Interviewer: The target is a [ribosomal protein bS18]-alanine N-acetyltransferase from Rhodobacterales, possibly just one domain of it: MTPEALAALTHRAYRHLTPWSAAQFSQSLSNPHSLLATTEHAFVLGQIIVDEAEILALATDPDRQRTGEASRALTAFHTQAAARGATRVFLEVAAANDAARAFYSGQGYTRVGLRRAYYPRPDGTRDDAVIMSRSLP

The starting design is a 92-residue minibinder: QNEDNFWILRYIRIVRKFIKKESGKDDFKEAKKELDKLKKKVKKNDDLSEEDVLEELRKILEKYIDPEDGKNLFEQLWERFVYRQMLRFIFQ

Predicted starting complex, target first:
Amino acid sequence: MTPEALAALTHRAYRHLTPWSAAQFSQSLSNPHSLLATTEHAFVLGQIIVDEAEILALATDPDRQRTGEASRALTAFHTQAAARGATRVFLEVAAANDAARAFYSGQGYTRVGLRRAYYPRPDGTRDDAVIMSRSLP
Amino acid sequence: QNEDNFWILRYIRIVRKFIKKESGKDDFKEAKKELDKLKKKVKKNDDLSEEDVLEELRKILEKYIDPEDGKNLFEQLWERFVYRQMLRFIFQ
């Protein structure tokens, strides 16, 4: 999946965050520590730092939700991150993004931290970032 | 309270692990001590901004040069994308 395709899918799928541009995806993918796991209609992009993985972006085609694509992409990401030596995964999700938080909770993630007023909202207020984590396997 | 500084404490921990993995047990001993001191400072002081902590982290890392490649620890972590992600999240 090209940086342009990742940006387009993210732009269609994200409702709580400003989606990354194609240039931002391209910059991230040029890093040899980056990890991209894909299915036909979903992706997980992250990075491996020593023995930890961080998810930077996850999206599923909104016309393909409830097909298990996000779960399969995330499982592939976990498998590949573990193969690269990661023992734990971290991510940040907008506190207001109930669907994403429920999805990650269903995947074994738990809340471990908070970054207050991290995400700007369209109405001029700010949303907290919830930090979630899980162990690998 | 513990949740409020989790993010920055995690990143200090990652940097310390990076030094330990990429160097011998006694290499950069003073950098590890400075990181431990910064970690304690963050745990005891809720008034520190993330920006201030990251600037202190940068100053620590810039003082230590890897003799094999001539780069300081900040440059090595920047090339590994870790610090660029941290900076990016600060300056949204």
């Amino acid at each position: 999946m090209t940086p342009e395709a990742l940006a387009a899918l993210t732009h269609r799928a994200y409702r709580h965050l400003t989606p990354w541009s194609a240039a931002q995806f391209s910059q991230s993918l040029s890093n040899p520590h980056s990890l991209l796991a894909t299915t036909e209609h979903a992706f997980v992009l992250g990075q491996i730092i020593v023995d930890e993985a961080e998810i930077l972006a996850l999206a599923t085609d909104p016309d393909r939700q409830r097909t298990g694509e996000a779960s399969r992409a995330l499982t592939a990401f976990h498998t590949q991150a573990a193969a690269r030596g990661a023992t734990r995964v971290f991510l940040e999700v907008a506190a207001a993004n109930d669907a994403a938080r429920a999805f990650y909770s269903g995947q074994g993630y738990t809340r471990v931290g908070l970054r207050r007023a991290y995400y700007p909202r369209p109405d001029g207020t700010r949303d907290d970032a919830v930090i979630m984590s899980r162990s690998l396997p | 309270q513990n949740e409020d500084n989790f993010w920055i404490l995690r990143y200090i921990r990652i940097v310390r692990k990076f030094i330990k993995k990429e160097s011998g047990k006694d290499d950069f001993k003073e950098a590890k001590k400075e990181l431990d001191k910064l970690k304690k400072k963050v745990k005891k002081n809720d008034d520190l901004s993330e920006e201030d902590v990251l600037e202190e982290l940068r100053k620590i890392l810039e003082k230590y040069i890897d003799p094999e490649d001539g780069k300081n620890l900040f440059e090595q972590l920047w090339e590994r994308f870790v610090y660029r992600q941290m900076l990016r999240f600060i300056f949204q």

Where do they meet?

Designer: Mostly on the target's strands. The binder's first helix lies across a hydrophobic patch at Phe90, Val112 and Ile131 and runs past the acidic Asp51 and Glu52, while its fourth helix reaches His33 and Tyr118. All structures and outcomes here are computed predictions, with no assay behind them. Each trial is compared with the reference, the best design up to that point.

Interviewer: What does L87F do, in the binder's fourth helix?

Designer: Predicted binding is essentially unchanged, so the reference stays. Neither leucine nor phenylalanine keeps steady contact with the target here. The pose shifts, and the binder's Trp7 loses its hydrogen bond to the target's Glu92.

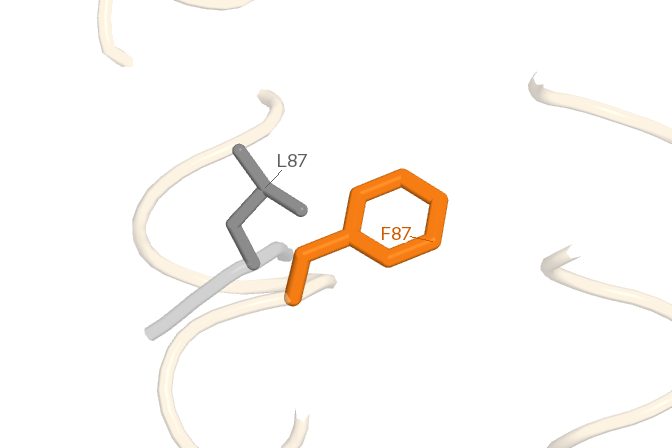
L87F, with no target residue near enough to draw; the close-ups show the old side chain in gray, the new in orange and target residues in blue. Dashes in these pictures mark polar contacts in a single prediction; the discussion ignores those that don't recur across predictions.

Interviewer: And K17E, in the first helix?

Designer: It ranks higher and becomes the reference. Lysine forms salt bridges with the target's Asp51 and Glu52; glutamate keeps only the packing on Val50. As the pose shifts, the binder's Arg13 picks up Asp51, Lys21 reaches Val50, and Arg80 hydrogen-bonds to the backbone of the target's Ile48. That rearrangement may outweigh the losses, which include the binder's Glu50 salt bridge to Arg115.

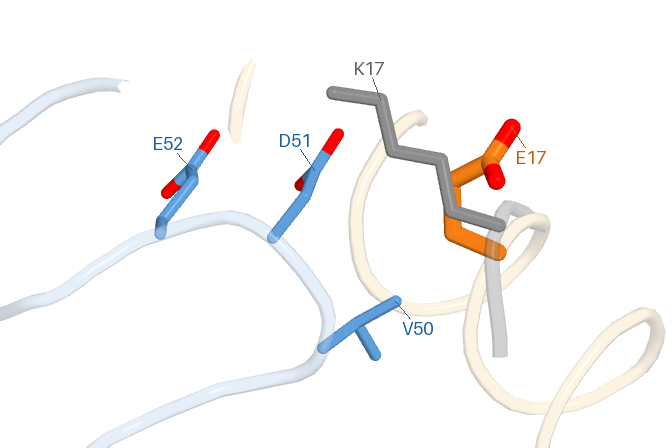
K17E beside the target's Val50, Asp51 and Glu52.

Interviewer: What about R13Q, one turn earlier?

Designer: Predicted binding is far weaker, and the swap is dropped. Arginine pairs with the target's Asp51 and Glu52, whereas with neutral glutamine the binder has no reliably predicted placement. I infer that this acidic pair needs a positive partner.

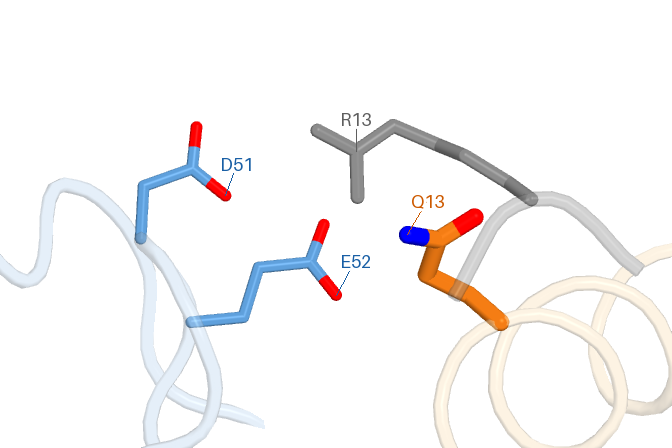
R13Q with the target's Asp51 and Glu52.

Interviewer: How does F6L fare, near the start of that helix?

Designer: It ranks much lower. Phenylalanine covers the target's Phe90, Val112, Gly113 and Ile131, while leucine only grazes Val112. The binder's Glu3 also loses its backbone hydrogen bond with the target's Leu114, and a new bond from the binder's Tyr11 to Glu92 evidently cannot compensate. We keep Phe6.

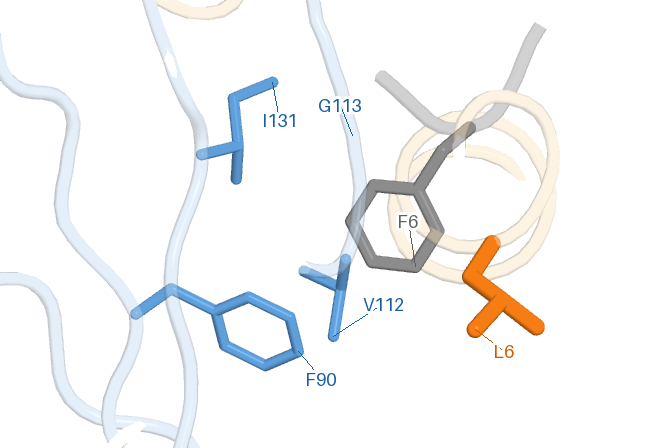
F6L at the target's Phe90, Val112, Gly113 and Ile131.

Interviewer: And F6M?

Designer: The modelled interaction gets weaker, so the reference holds. Methionine is hydrophobic and flexible, but of the target patch it retains only Ile131. The pose shifts, and the backbone bond from the binder's Glu3 to Leu114 goes again.

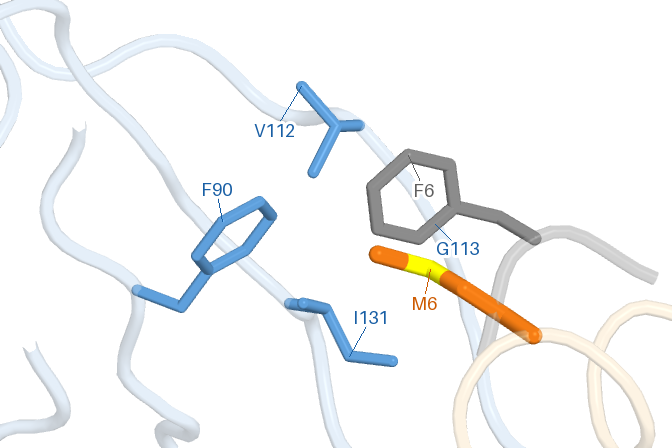
F6M shown against the target's Phe90, Val112, Gly113 and Ile131.

Interviewer: What happens with F6V?

Designer: It ranks about level, and Phe6 stays. Valine gives up the target's Phe90 and Ile131 but still packs on Val112 and Gly113, with no losses elsewhere. Since it outdoes the larger leucine and methionine, size alone cannot be the explanation. Sitting closely against that strand may matter more.

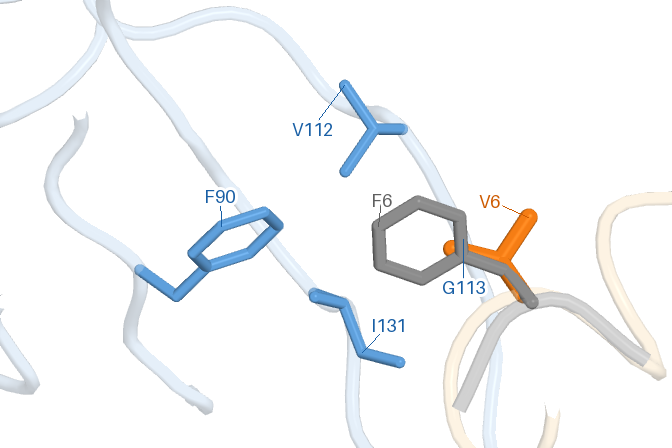
F6V near the target's Phe90, Val112, Gly113 and Ile131.

Interviewer: What about W7F, next door?

Designer: This swap is predicted to impair binding, and we leave it behind. Tryptophan packs on the target's Arg115 and Ile131; phenylalanine lies against Glu92 and Ile131, with the binder in a different pose. A ring with no polar group may be a poor neighbour for that carboxylate.

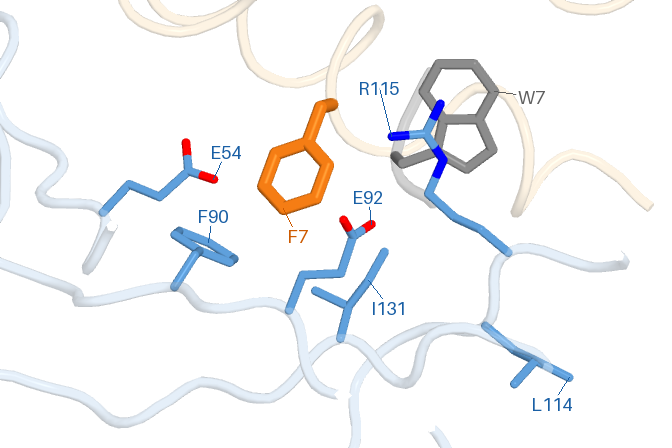
W7F among target residues including Glu92, Arg115 and Ile131.

Interviewer: And F18Y, further along the helix?

Designer: Predicted binding is weaker, so Phe18 remains. Tyrosine packs on the target's Val50, which phenylalanine only brushes. But the pose shifts, the binder's Glu17 and Lys21 leave Val50, and its Arg80 loses the bond to Ile48. The local gain seems to come at the neighbours' expense.

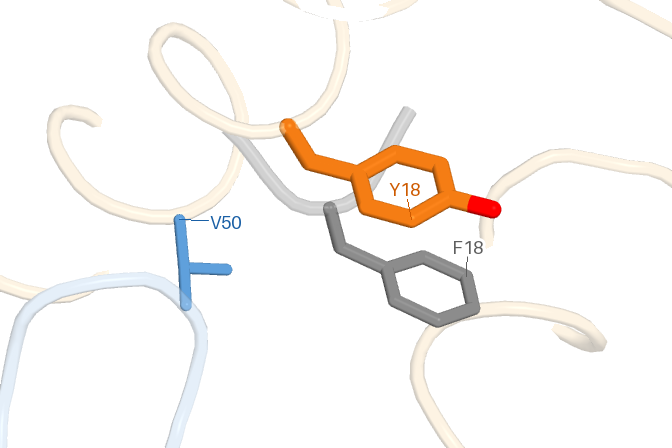
F18Y next to the target's Val50.

Interviewer: How about K21E?

Designer: It ranks lower and is set aside. Lysine packs on the target's Val50, probably through its long hydrocarbon stem, and the shorter glutamate hardly reaches it. The pose shifts, and the binder's fourth helix loses packing on Trp20, His33 and Ser34. More negative charge near this acidic region may also hurt.

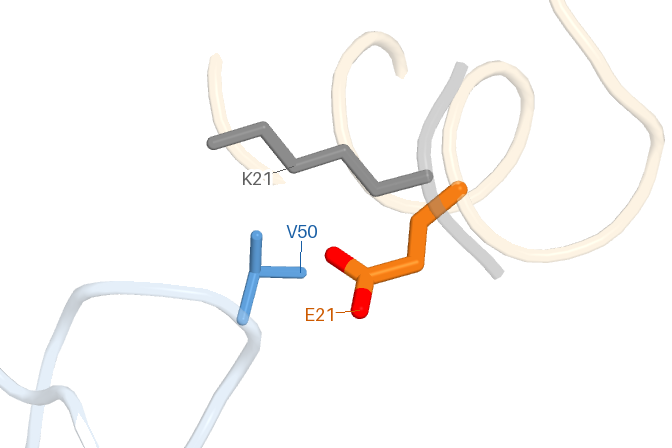
K21E alongside the target's Val50.

Interviewer: What does E17Q do?

Designer: The modelled interaction gets weaker, and Glu17 stays. Glutamate packs on the target's Val50, while glutamine only skims Val50 and Asp51. The pose shifts, and the binder's Arg80 loses its bond to Ile48. That bond appears with glutamate rather than lysine or glutamine, hinting at an effect on the pose, but the contacts don't explain why an acid is preferred so near Asp51.

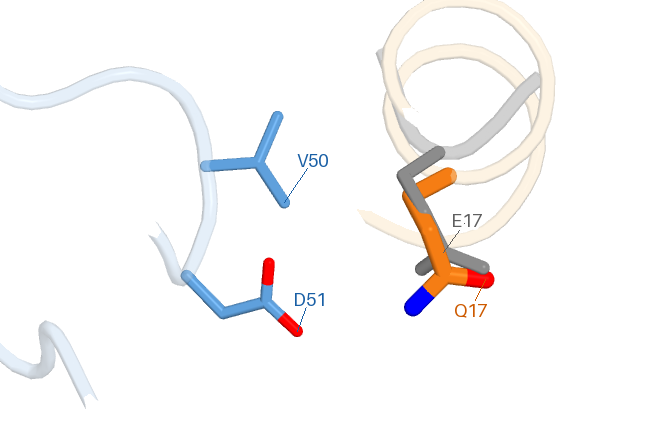
E17Q by the target's Val50 and Asp51.

Interviewer: And F6Q?

Designer: Predicted binding is much weaker, so we keep phenylalanine. Glutamine makes only glancing contact with the target's Val112, and its polar amide probably suits the hydrophobic patch poorly. As with leucine and methionine, the contact with Gly113 disappears, along with the backbone bond from the binder's Glu3 to Leu114.

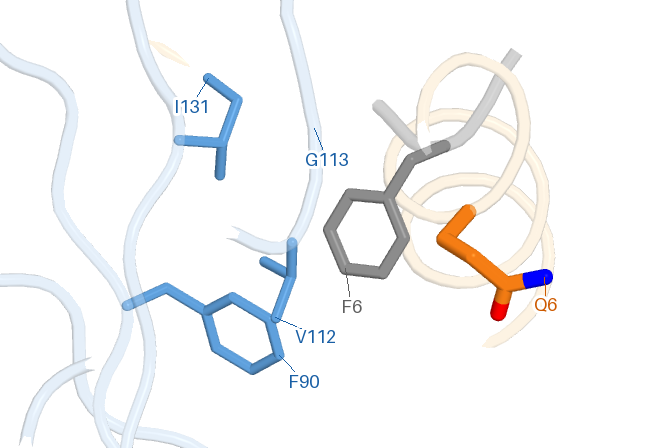
F6Q facing the target's Phe90, Val112, Gly113 and Ile131.

Interviewer: What comes of W7H?

Designer: It is predicted to improve binding, and this design takes over as the reference. Histidine keeps tryptophan's packing on the target's Arg115 but gives up Ile131. In the shifted pose, the binder's Asp4 packs on Arg116, Ile14 reaches Val50 and Glu50 regains its salt bridge with Arg115, though Glu17 and Lys21 leave Val50. A smaller ring that is still polar may let the helix settle better among these charged residues.

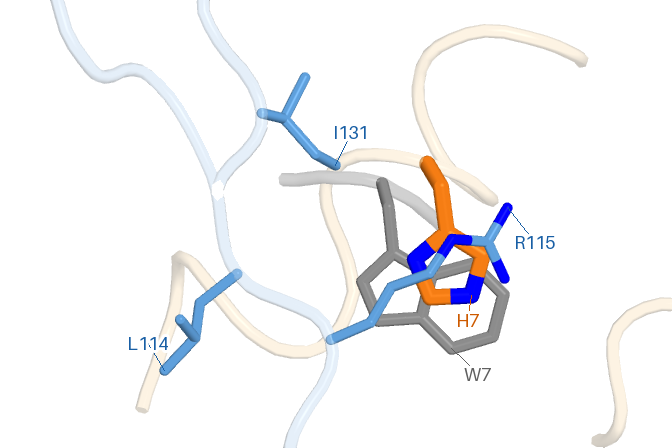
W7H with the target's Leu114, Arg115 and Ile131.

Interviewer: How does L87F do on this reference?

Designer: It ranks lower, so leucine stays. Leu87 now packs on the target's Trp20, and phenylalanine meets Gln24 instead, plausibly a poorer partner for a hydrophobic side chain. Contacts also rearrange in the binder's first helix, where His7 gains a bond to Glu92 but Phe6 loses Gly113.

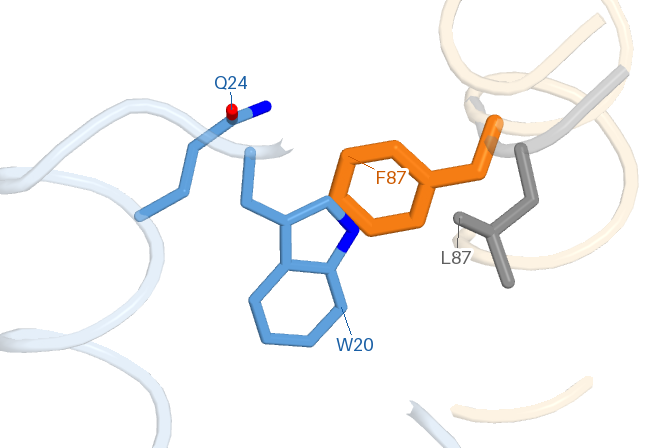
L87F near the target's Trp20 and Gln24.

Interviewer: And Y83H, also in the fourth helix?

Designer: Predicted binding is stronger, giving us a new reference. Neither tyrosine nor histidine holds a steady contact with the target, so the effect looks indirect. The binder's His7 gains packing on Phe90 and a hydrogen bond to Glu92, while Asp4 loses Arg116 and Glu3 loses its backbone-to-backbone bond with Leu114. The contacts don't show how the swap brings this about.

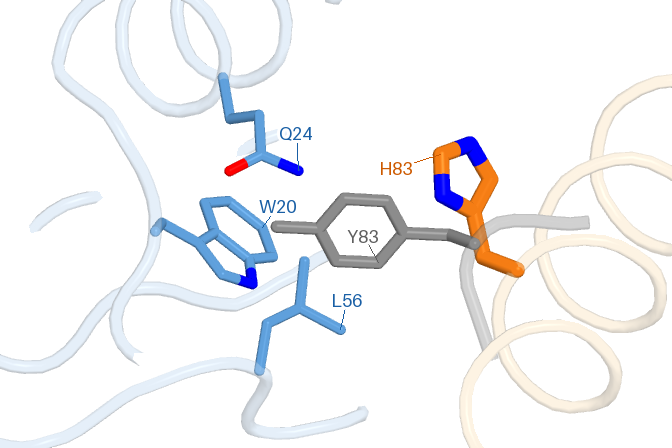
Y83H with the target's Trp20, Gln24 and Leu56.

Interviewer: What about I14T, in the middle of the first helix?

Designer: The modelled interaction gets far weaker, and the swap is discarded. Isoleucine packs on the target's Val50 and Glu52; the smaller, more polar threonine keeps only Val50. The pose shifts, taking the binder's His7 off Phe90 and Leu77 off Ile49. Isoleucine's hydrophobic bulk likely helps seat both helices.

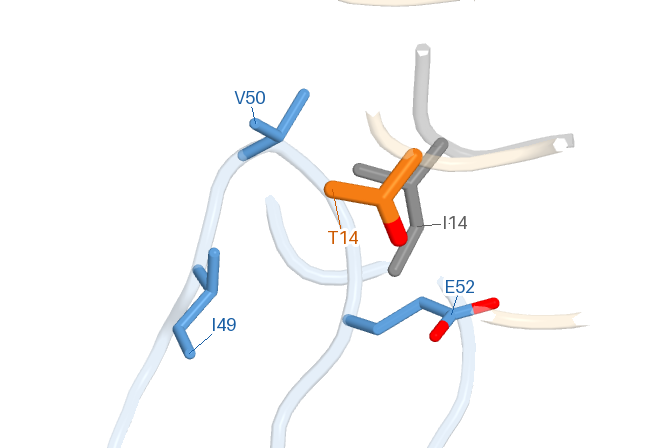
I14T against the target's Ile49, Val50 and Glu52.

Interviewer: And L87F with His83 in place?

Designer: The ranking hardly moves, so the reference is unchanged. Leucine here packs on the target's Tyr119, while phenylalanine just brushes Gln24. The pose shifts, and the binder's Arg88 loses a backbone hydrogen bond to Arg126. The larger ring shows no predicted advantage in any of these backgrounds.

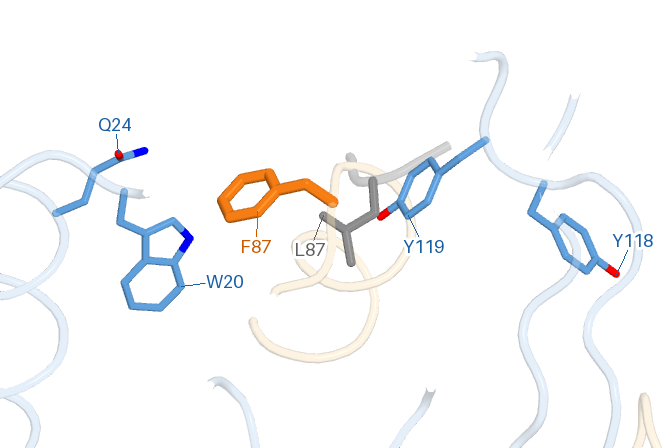
L87F amid the target's Trp20, Gln24, Tyr118 and Tyr119.

Interviewer: What does H7F do?

Designer: It ranks far lower, and His7 stays. Histidine packs on the target's Phe90 and Arg115 and hydrogen-bonds to Glu92. Phenylalanine touches Glu92, Arg115 and Ile131 but cannot form that bond. Both histidine and tryptophan have a ring NH and outrank it, which suggests this spot prefers some polarity, even though the bond itself comes and goes.

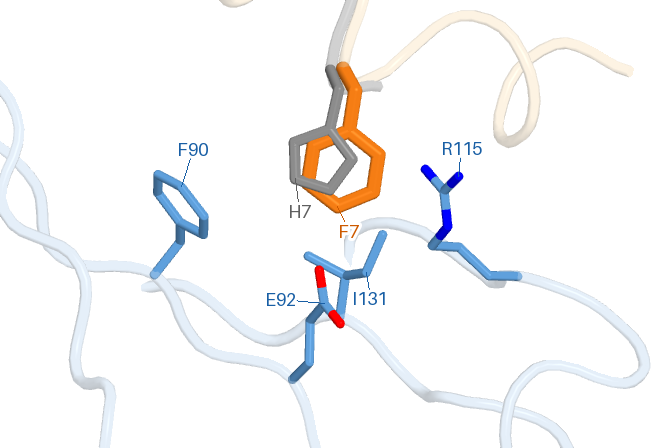
H7F surrounded by the target's Phe90, Glu92, Arg115 and Ile131.

Interviewer: Which design is best overall?

Designer: The one carrying W7H/K17E/Y83H, which ranks far above the start and has a confidently predicted interface. Its sequence is: QNEDNFHILRYIRIVREFIKKESGKDDFKEAKKELDKLKKKVKKNDDLSEEDVLEELRKILEKYIDPEDGKNLFEQLWERFVHRQMLRFIFQ

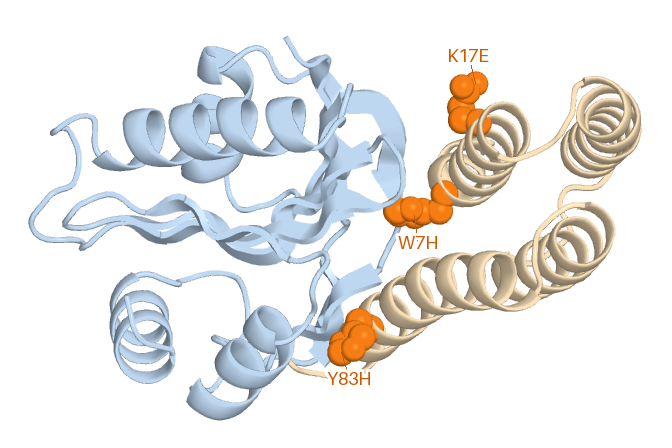
The whole final complex, with the target in pale blue, the binder in pale orange and the side chains that differ from the start as orange spheres.

Interviewer: So what does this target want from a binder?

Designer: The predictions favor a first helix that matches alternating hydrophobic and charged surfaces. Binder position 6 needs a nonpolar side chain that fits against the target's Val112, with phenylalanine serving and valine about equal. Position 7 does best with histidine beside Glu92 and Arg115. Position 13 calls for a positive charge facing Asp51 and Glu52, and position 14 for hydrophobic bulk against Val50. Glutamate at 17 and histidine at 83 are also favored, apparently indirectly.

Other contacts support the final model, though no swap tests them. The binder's Glu3 pairs with Arg111, Arg10 with Glu52, Glu50 with Arg115, and Arg80 and Arg84 with Glu54. Its Leu73 and Leu77 pack on Val50 and Ile49, and its tail lies along the target's Tyr119 to Pro122.

The predictions argue against leucine, methionine or glutamine at 6, phenylalanine at 7, glutamine at 13 or 17, threonine at 14, tyrosine at 18 and glutamate at 21, and they show no gain from phenylalanine at 87. They favor judging each swap by the whole interface, since adding a local contact can accompany weaker predicted binding, and giving up a salt bridge can accompany stronger.